The target is an HTH domain-containing protein from unclassified Aquirufa.

Target sequence, which may be one domain of the protein: MYTTQPSTPVLSVSDLALGIKCKSKRARVDTLLQFLMQHKGSFVSKRRMSALLSVTDRSLYRYLGELKTLVPIESKSGMYGLANVA

Starting minibinder: PSRREEAEEFADYMVRELARYIAGFERYARRWRRIFIRNFDALLRFYEELRRRGASDEEIAMMVLLQAFRLAAAQ

In silico complex, binder last:
């Protein structure tokens, strides 16, 4: 008997706890910034960010646009992260 | 040093720390410096608490930035 490879969860337990407090536009930008800080050194997918905030891609792009006025955000192949020091 | 000078020194220190951990943060330094100065008392106390709790330099920088974002939103 062998097991199939399990799918990778979109959000961890700690990610879900962070997203629970997301009730307003400002809270969503705050939550997104904290999420990117927690995953510093990694690129995260749009799917993970949309799931975290419970928002559409259109809204997510707006929140990322706001963050880009505050901190340097790198993008790679539809993934995003705080610009890491090489 | 005067209270204003202390706030500016703290803000400059925090900008330098953030630039160590976030590539290109220098482009945002003027805006954040202003926020750090404006919220100096609250941010210094928060910084000191994190330091007392043994948070790493990187953790402190990230948390102070997040706290400053939250304080700016309240104004």
């Amino acid at each position: 008997m062998y097991t199939t490879q399990p799918s990778t969860p979109v959000l961890s337990v700690s990610d879900l706890a962070l997203g629970i407090k997301c009730k307003s536009k400002r809270a969503r930008v705050d939550t997104l910034l904290q999420f990117l800080m927690q995953h510093k050194g990694s690129f995260v997918s749009k799917r993970r960010m949309s799931a975290l905030l419970s928002v559409t891609d259109r809204s997510l792009y707006r929140y990322l646009g706001e963050l880009k006025t505050l901190v340097p955000i790198e993008s790679k192949s539809g993934m995003y992260g705080l610009a890491n020091v090489a | 040093p005067s209270r204003r000078e202390e706030a500016e020194e703290f803000a400059d220190y925090m900008v330098r720390e953030l630039a160590r951990y976030i590539a290109g943060f220098e482009r945002y330094a003027r805006r954040w410096r202003r926020i750090f100065i404006r919220n100096f008392d609250a941010l210094l106390r928060f910084y000191e608490e994190l330091r007392r709790r043994g948070a790493s330099d990187e953790e402190i920088a990230m948390m102070v930035l997040l706290q400053a974002f939250r304080l700016a939103a309240a104004q």

All structures and effects on binding described here are computed, not measured.

## Trial 1: F69Y

Binder F69, in helix 3, lies against target V29, D30, L33 and L70. With tyrosine here, predicted binding is stronger, and F69Y enters the parent sequence. Y69 touches the same residues and shows no new hydrogen bond. Its hydroxyl may suit the polar edge near D30 while the ring still covers the hydrophobic side chains.

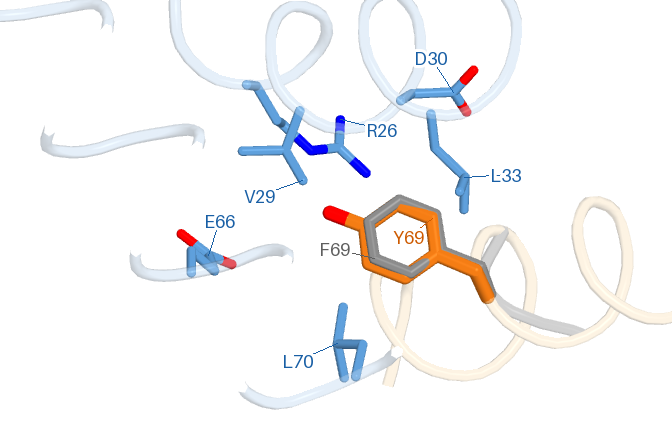
F69Y beside target V29, D30, L33 and L70, with the old side chain gray, the new one orange and the target's residues blue. Dashes in these pictures mark polar contacts in a single prediction; the text follows the consensus of the predictions, so the two can differ.

## Trial 2: E59R

Binder E59, in helix 3, makes no lasting contact with the target. Reversing its charge leaves predicted binding about the same, and the substitution is dropped. R59 finds no partner either, which probably explains the indifference.

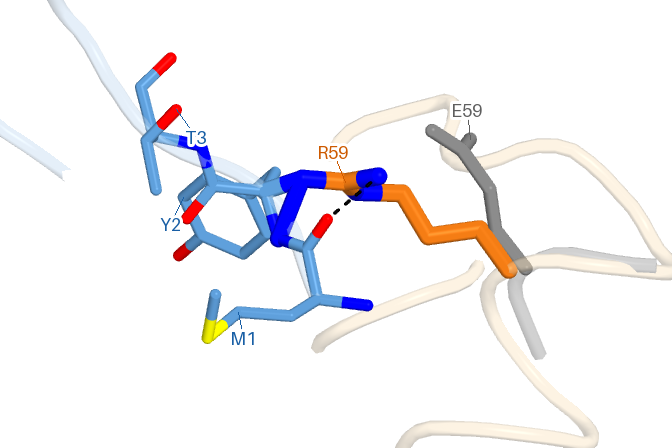
E59R with target M1, Y2 and T3.

## Trial 3: Y21I+I22E+Y28W

Binder Y21, in helix 1, hydrogen-bonds through its backbone to target K40, and I22, in the following loop, rests on P72. Y28, in helix 2, lies along target T69 to P72 and hydrogen-bonds to the backbone of K68 and V71.

The variant ranks far lower and is discarded. Its position on the target cannot be modelled reliably. Tryptophan lacks the tyrosine hydroxyl and glutamate puts charge at a hydrophobic contact, but no single substitution can be blamed.

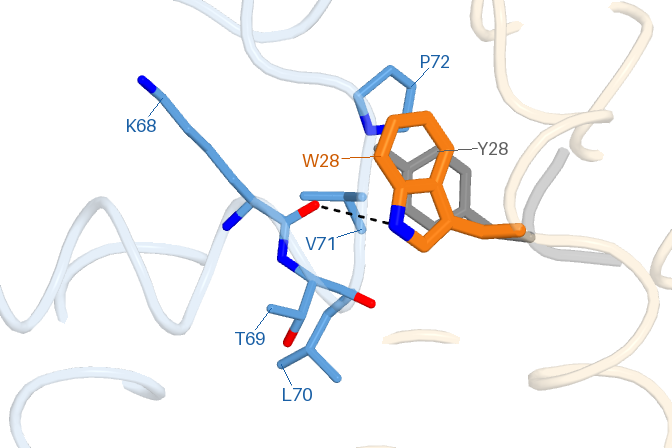
Y28W with target K68, T69, L70, V71 and P72.

## Trial 4: A23L+E58F+R70Q

Binder loop residue A23 touches target A83 and V85 and shares a backbone hydrogen bond with A83. In helix 3, E58 forms a salt bridge with target K40, while R70 forms one with D30 and hydrogen-bonds to Q34.

Together these substitutions are predicted to weaken binding greatly, so the parent sequence stands. No trustworthy arrangement of the complex emerges. Removing the binder's charges opposite K40 and D30 is a plausible cause, though the bulkier L23 could also contribute.

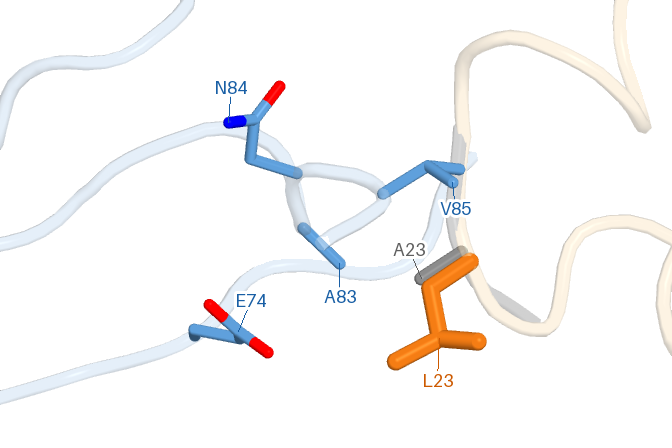
A23L, laid onto the earlier design's pose, with target E74, A83, N84 and V85.

## Trial 5: I22Q

Binder I22 makes a hydrophobic contact with target P72. Glutamine ranks lower and is not kept. Q22 still reaches P72, but neighboring A23 loses its hydrogen bond and packing with target A83, and R70 loses its bond to Q34. A nonpolar side chain at 22 may help seat the loop against the target.

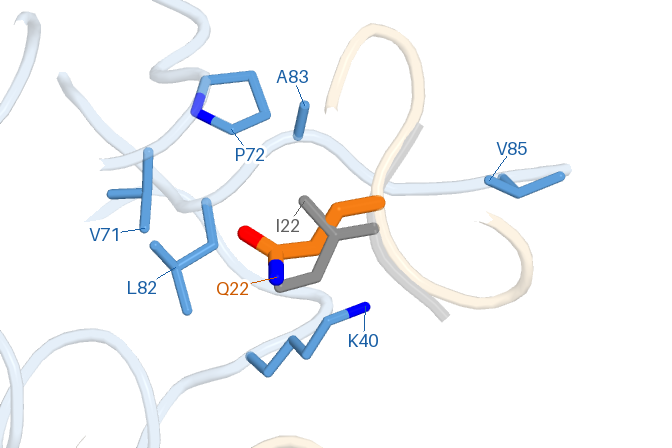
I22Q with target P72, L82, A83 and V85.

## Trial 6: A74S

Binder A74, near the end of helix 3, only grazes target R26. Predicted binding is essentially unchanged with serine, and alanine stays. S74 has no persistent contact, so this position seems too peripheral for an added hydroxyl to matter.

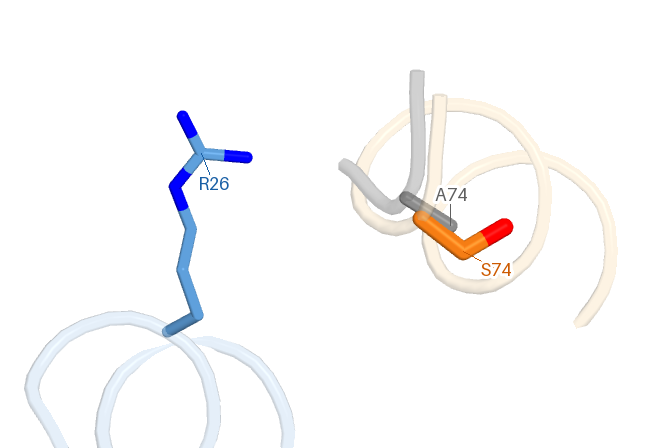
A74S beside target R26.

## Trial 7: E6R

Binder E6 sits in helix 1, away from the target. Arginine is predicted to strengthen binding, and E6R joins F69Y in the parent sequence. R6 does not engage the target either, so the contacts offer no explanation. An effect on the binder's own fold is possible.

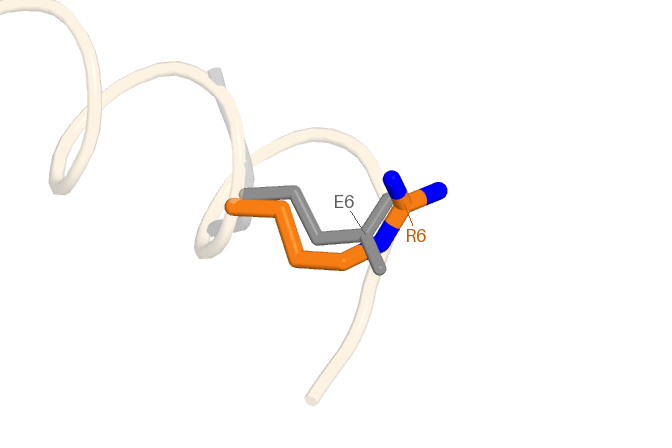
E6R, with no target residue close enough to be drawn.

## Trial 8: E59R

Binder E59, still without a target partner, is replaced again, now in the presence of R6. The variant ranks level with the parent sequence and is set aside. R59 remains unpaired. The hydrogen bond from binder R70 to target Q34 disappears at no evident cost, suggesting that it contributes little.

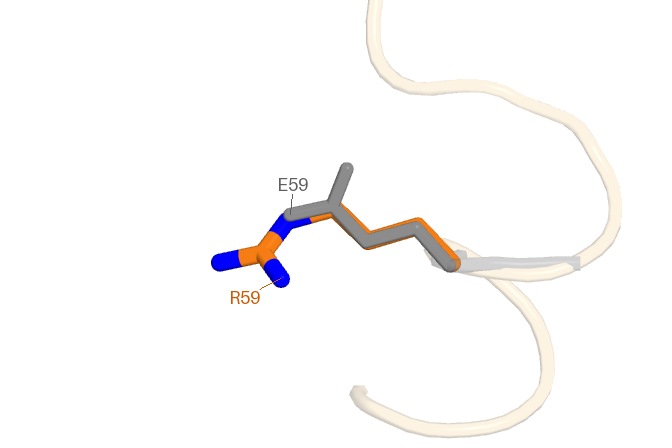
E59R, with no target residue near enough to show.

## Trial 9: Y21V+M62W+Y69W

Binder Y21 bonds through its backbone to target K40, M62 in helix 3 lies on M37 and K40, and Y69 covers V29, D30, L33 and L70.

Predicted binding is much weaker, and none of the substitutions is retained. The placement of the binder becomes uncertain. The large indole rings may crowd the face that helix 3 presents to the target, but their effect cannot be separated from that of Y21V.

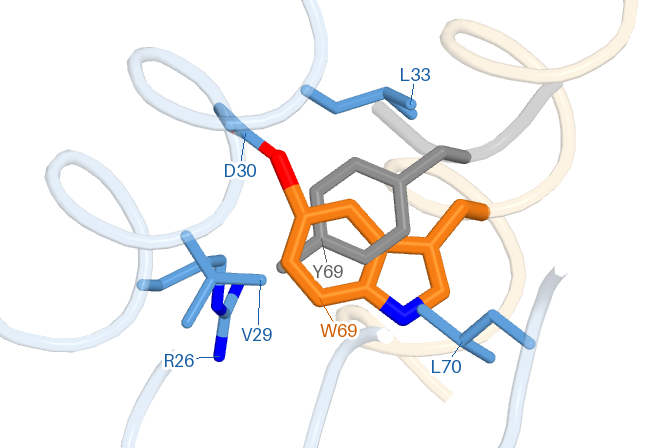
Y69W with target R26, V29, D30, L33 and L70.

## Trial 10: A23N

Binder A23 meets target A83 and V85, with a main-chain hydrogen bond to A83. Asparagine makes little difference to predicted binding and is not adopted. N23 preserves these contacts, although binder Y69 no longer touches target L33. Because the hydrogen bond uses only backbone atoms, the position can probably accommodate some variety in side chain.

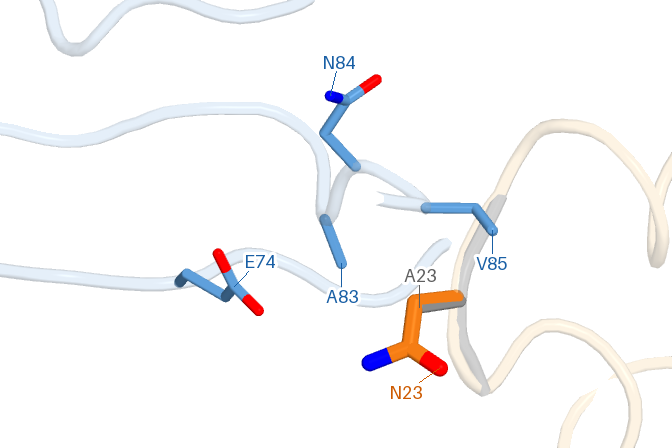
A23N, with the old binder laid onto the new pose, near target E74, A83, N84 and V85.

## Trial 11: R31S

Binder R31, in helix 2, donates a hydrogen bond to the backbone of target T69. With serine the design ranks about the same, and the parent sequence is unchanged. The short S31 loses the contact. That bond appears dispensable, perhaps because water can readily replace a long, flexible donor.

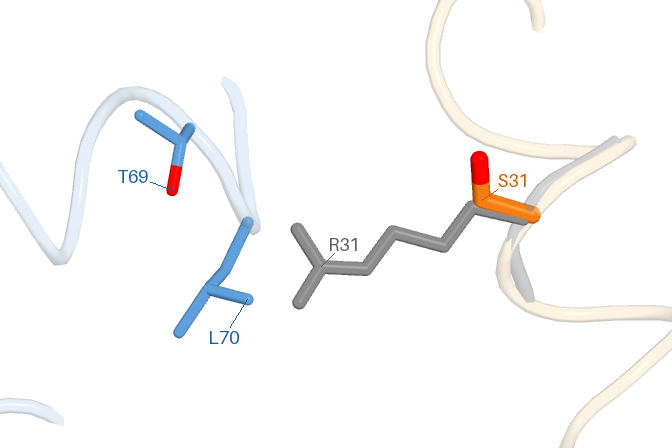
R31S with target T69 and L70.

## Trial 12: R70K

Binder R70 lies against target D30, forms a salt bridge with it and hydrogen-bonds to Q34. Lysine is predicted to weaken binding, so arginine remains. K70 still touches D30 but makes neither polar interaction. Since the Q34 bond is lost harmlessly in trial 8, the salt bridge is the likelier cause. Arginine's longer reach and broad guanidinium group may engage the carboxylate in a way lysine's amine cannot.

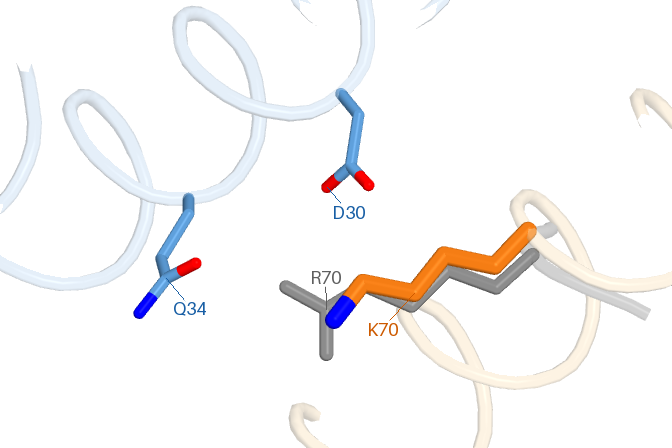
R70K with target D30 and Q34.

## Trial 13: R31K+M63A+A68G

Binder R31 bonds to the backbone of target T69, while M63 and A68, in helix 3, have no regular contact with the target. The combination ranks higher, and all three substitutions pass into the parent sequence.

K31 keeps the bond to T69, and A63 and G68 remain outside the interface. Binder Y28 gains packing against target K68, while L65 loses M37 and R70 loses Q34. The smaller residues may let the helices settle differently, but the contacts do not clearly explain the gain, and no substitution can be credited alone.

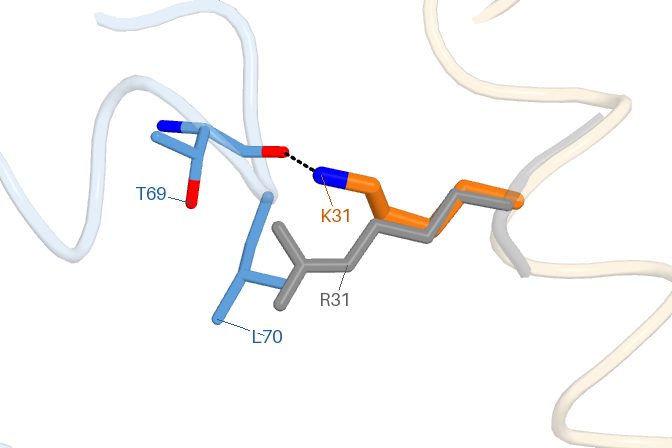
R31K, with the old binder laid onto the new pose, beside target T69 and L70.

## Trial 14: I22L

Binder I22 sits on target P72. Changing it to leucine neither strengthens nor weakens predicted binding appreciably, and isoleucine stays. L22 touches both P72 and L82, and binder L65 picks up target M37 and V71. Taken with I22Q, this suggests that hydrophobic character matters more here than the pattern of branching.

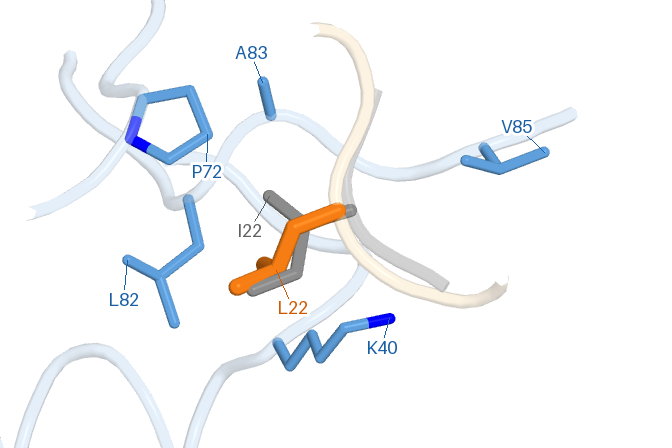
I22L with target P72, L82, A83 and V85.

## Trial 15: A55Y

Binder A55, in the loop before helix 3, has no stable target contact. The tyrosine variant ranks alongside the parent sequence and is not carried forward. Y55 reaches target P9, and binder L65 regains M37. The target's N-terminal loop may be too mobile to reward the extra packing.

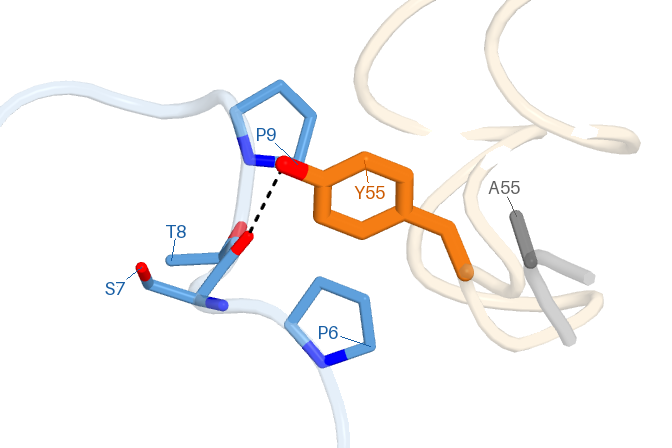
A55Y with target P6, S7, T8 and P9.

## Trial 16: R27H+Y28E+L66V

Binder R27, in helix 2, just brushes target P72, while Y28 lies along K68 to P72 and bonds to the backbone of K68 and V71. L66, in helix 3, contacts target L33, Q34 and M37.

Predicted binding is far weaker, and the variant is dropped. No dependable model of the complex results. Glutamate offers neither the ring nor the hydroxyl of Y28, and valine has less reach than leucine. Either loss could matter, and R27H is not tested separately.

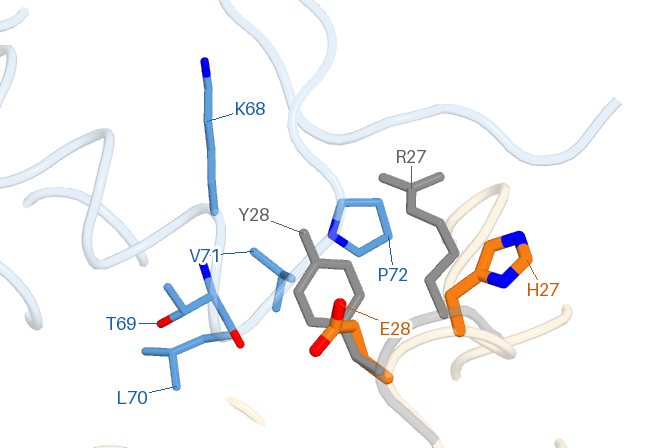
Y28E and R27H with target K68, T69, L70, V71 and P72.

## Trial 17: A73R

Binder A73, late in helix 3, rests against target R26. Arginine ranks much lower and is not kept. Yet R73 adds hydrogen bonds with R26 and a salt bridge with D30, and binder I22 gains target L82, so the contacts do not account for the result. A bulky positive side chain may be costly between target R26 and binder R70, which already pairs with D30.

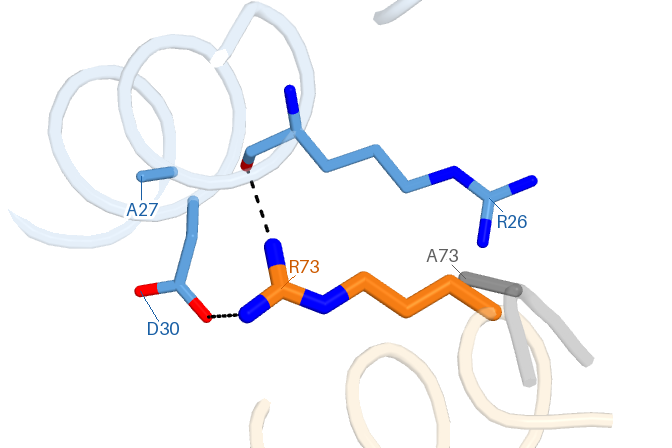
A73R with target R26, A27 and D30.

## What this target wants

The best design carries E6R+R31K+M63A+A68G+F69Y. It ranks far higher than the starting design, and its interface is predicted with confidence.

Final sequence: PSRRERAEEFADYMVRELARYIAGFERYARKWRRIFIRNFDALLRFYEELRRRGASDEEIAMAVLLQGYRLAAAQ

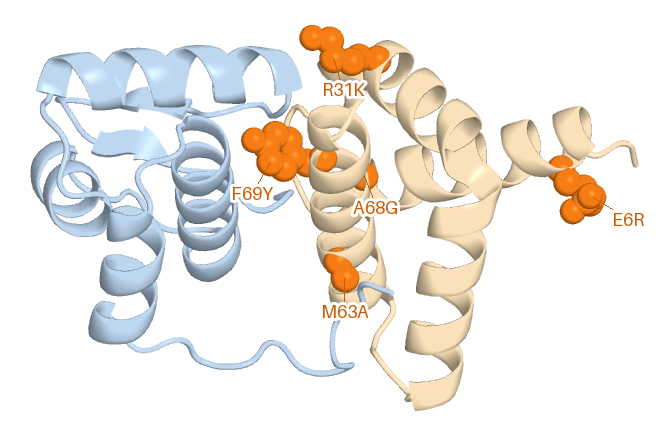
The final complex, with the target pale blue, the binder pale orange and the side chains that differ from the start as orange spheres.

The predictions favor a largely hydrophobic face on binder helix 3, with M62, L66 and Y69 covering target V29, L33, M37 and L70. Tyrosine is preferred to phenylalanine at binder position 69. Salt bridges flank this patch, from binder E58 to target K40 and from R70 to D30. Position 70 favors arginine over lysine, while E58 is changed only in combination.

In binder helix 2, Y28 and W32 pair aromatic packing with hydrogen bonds to the backbone of target K68, L70 and V71. Both look worth keeping, although W32 is never varied and Y28 never alone. The preceding loop favors isoleucine or leucine at 22, against target P72, with the backbones of Y21 and A23 bonding to K40 and A83. Binder positions 23, 31, 55, 59 and 74 tolerate the single substitutions tried.

The predictions argue against glutamine at binder position 22, arginine in place of the small A73, and replacing several interface residues at once. Added contacts do not reliably strengthen predicted binding, whereas a substitution outside the interface, such as E6R, can.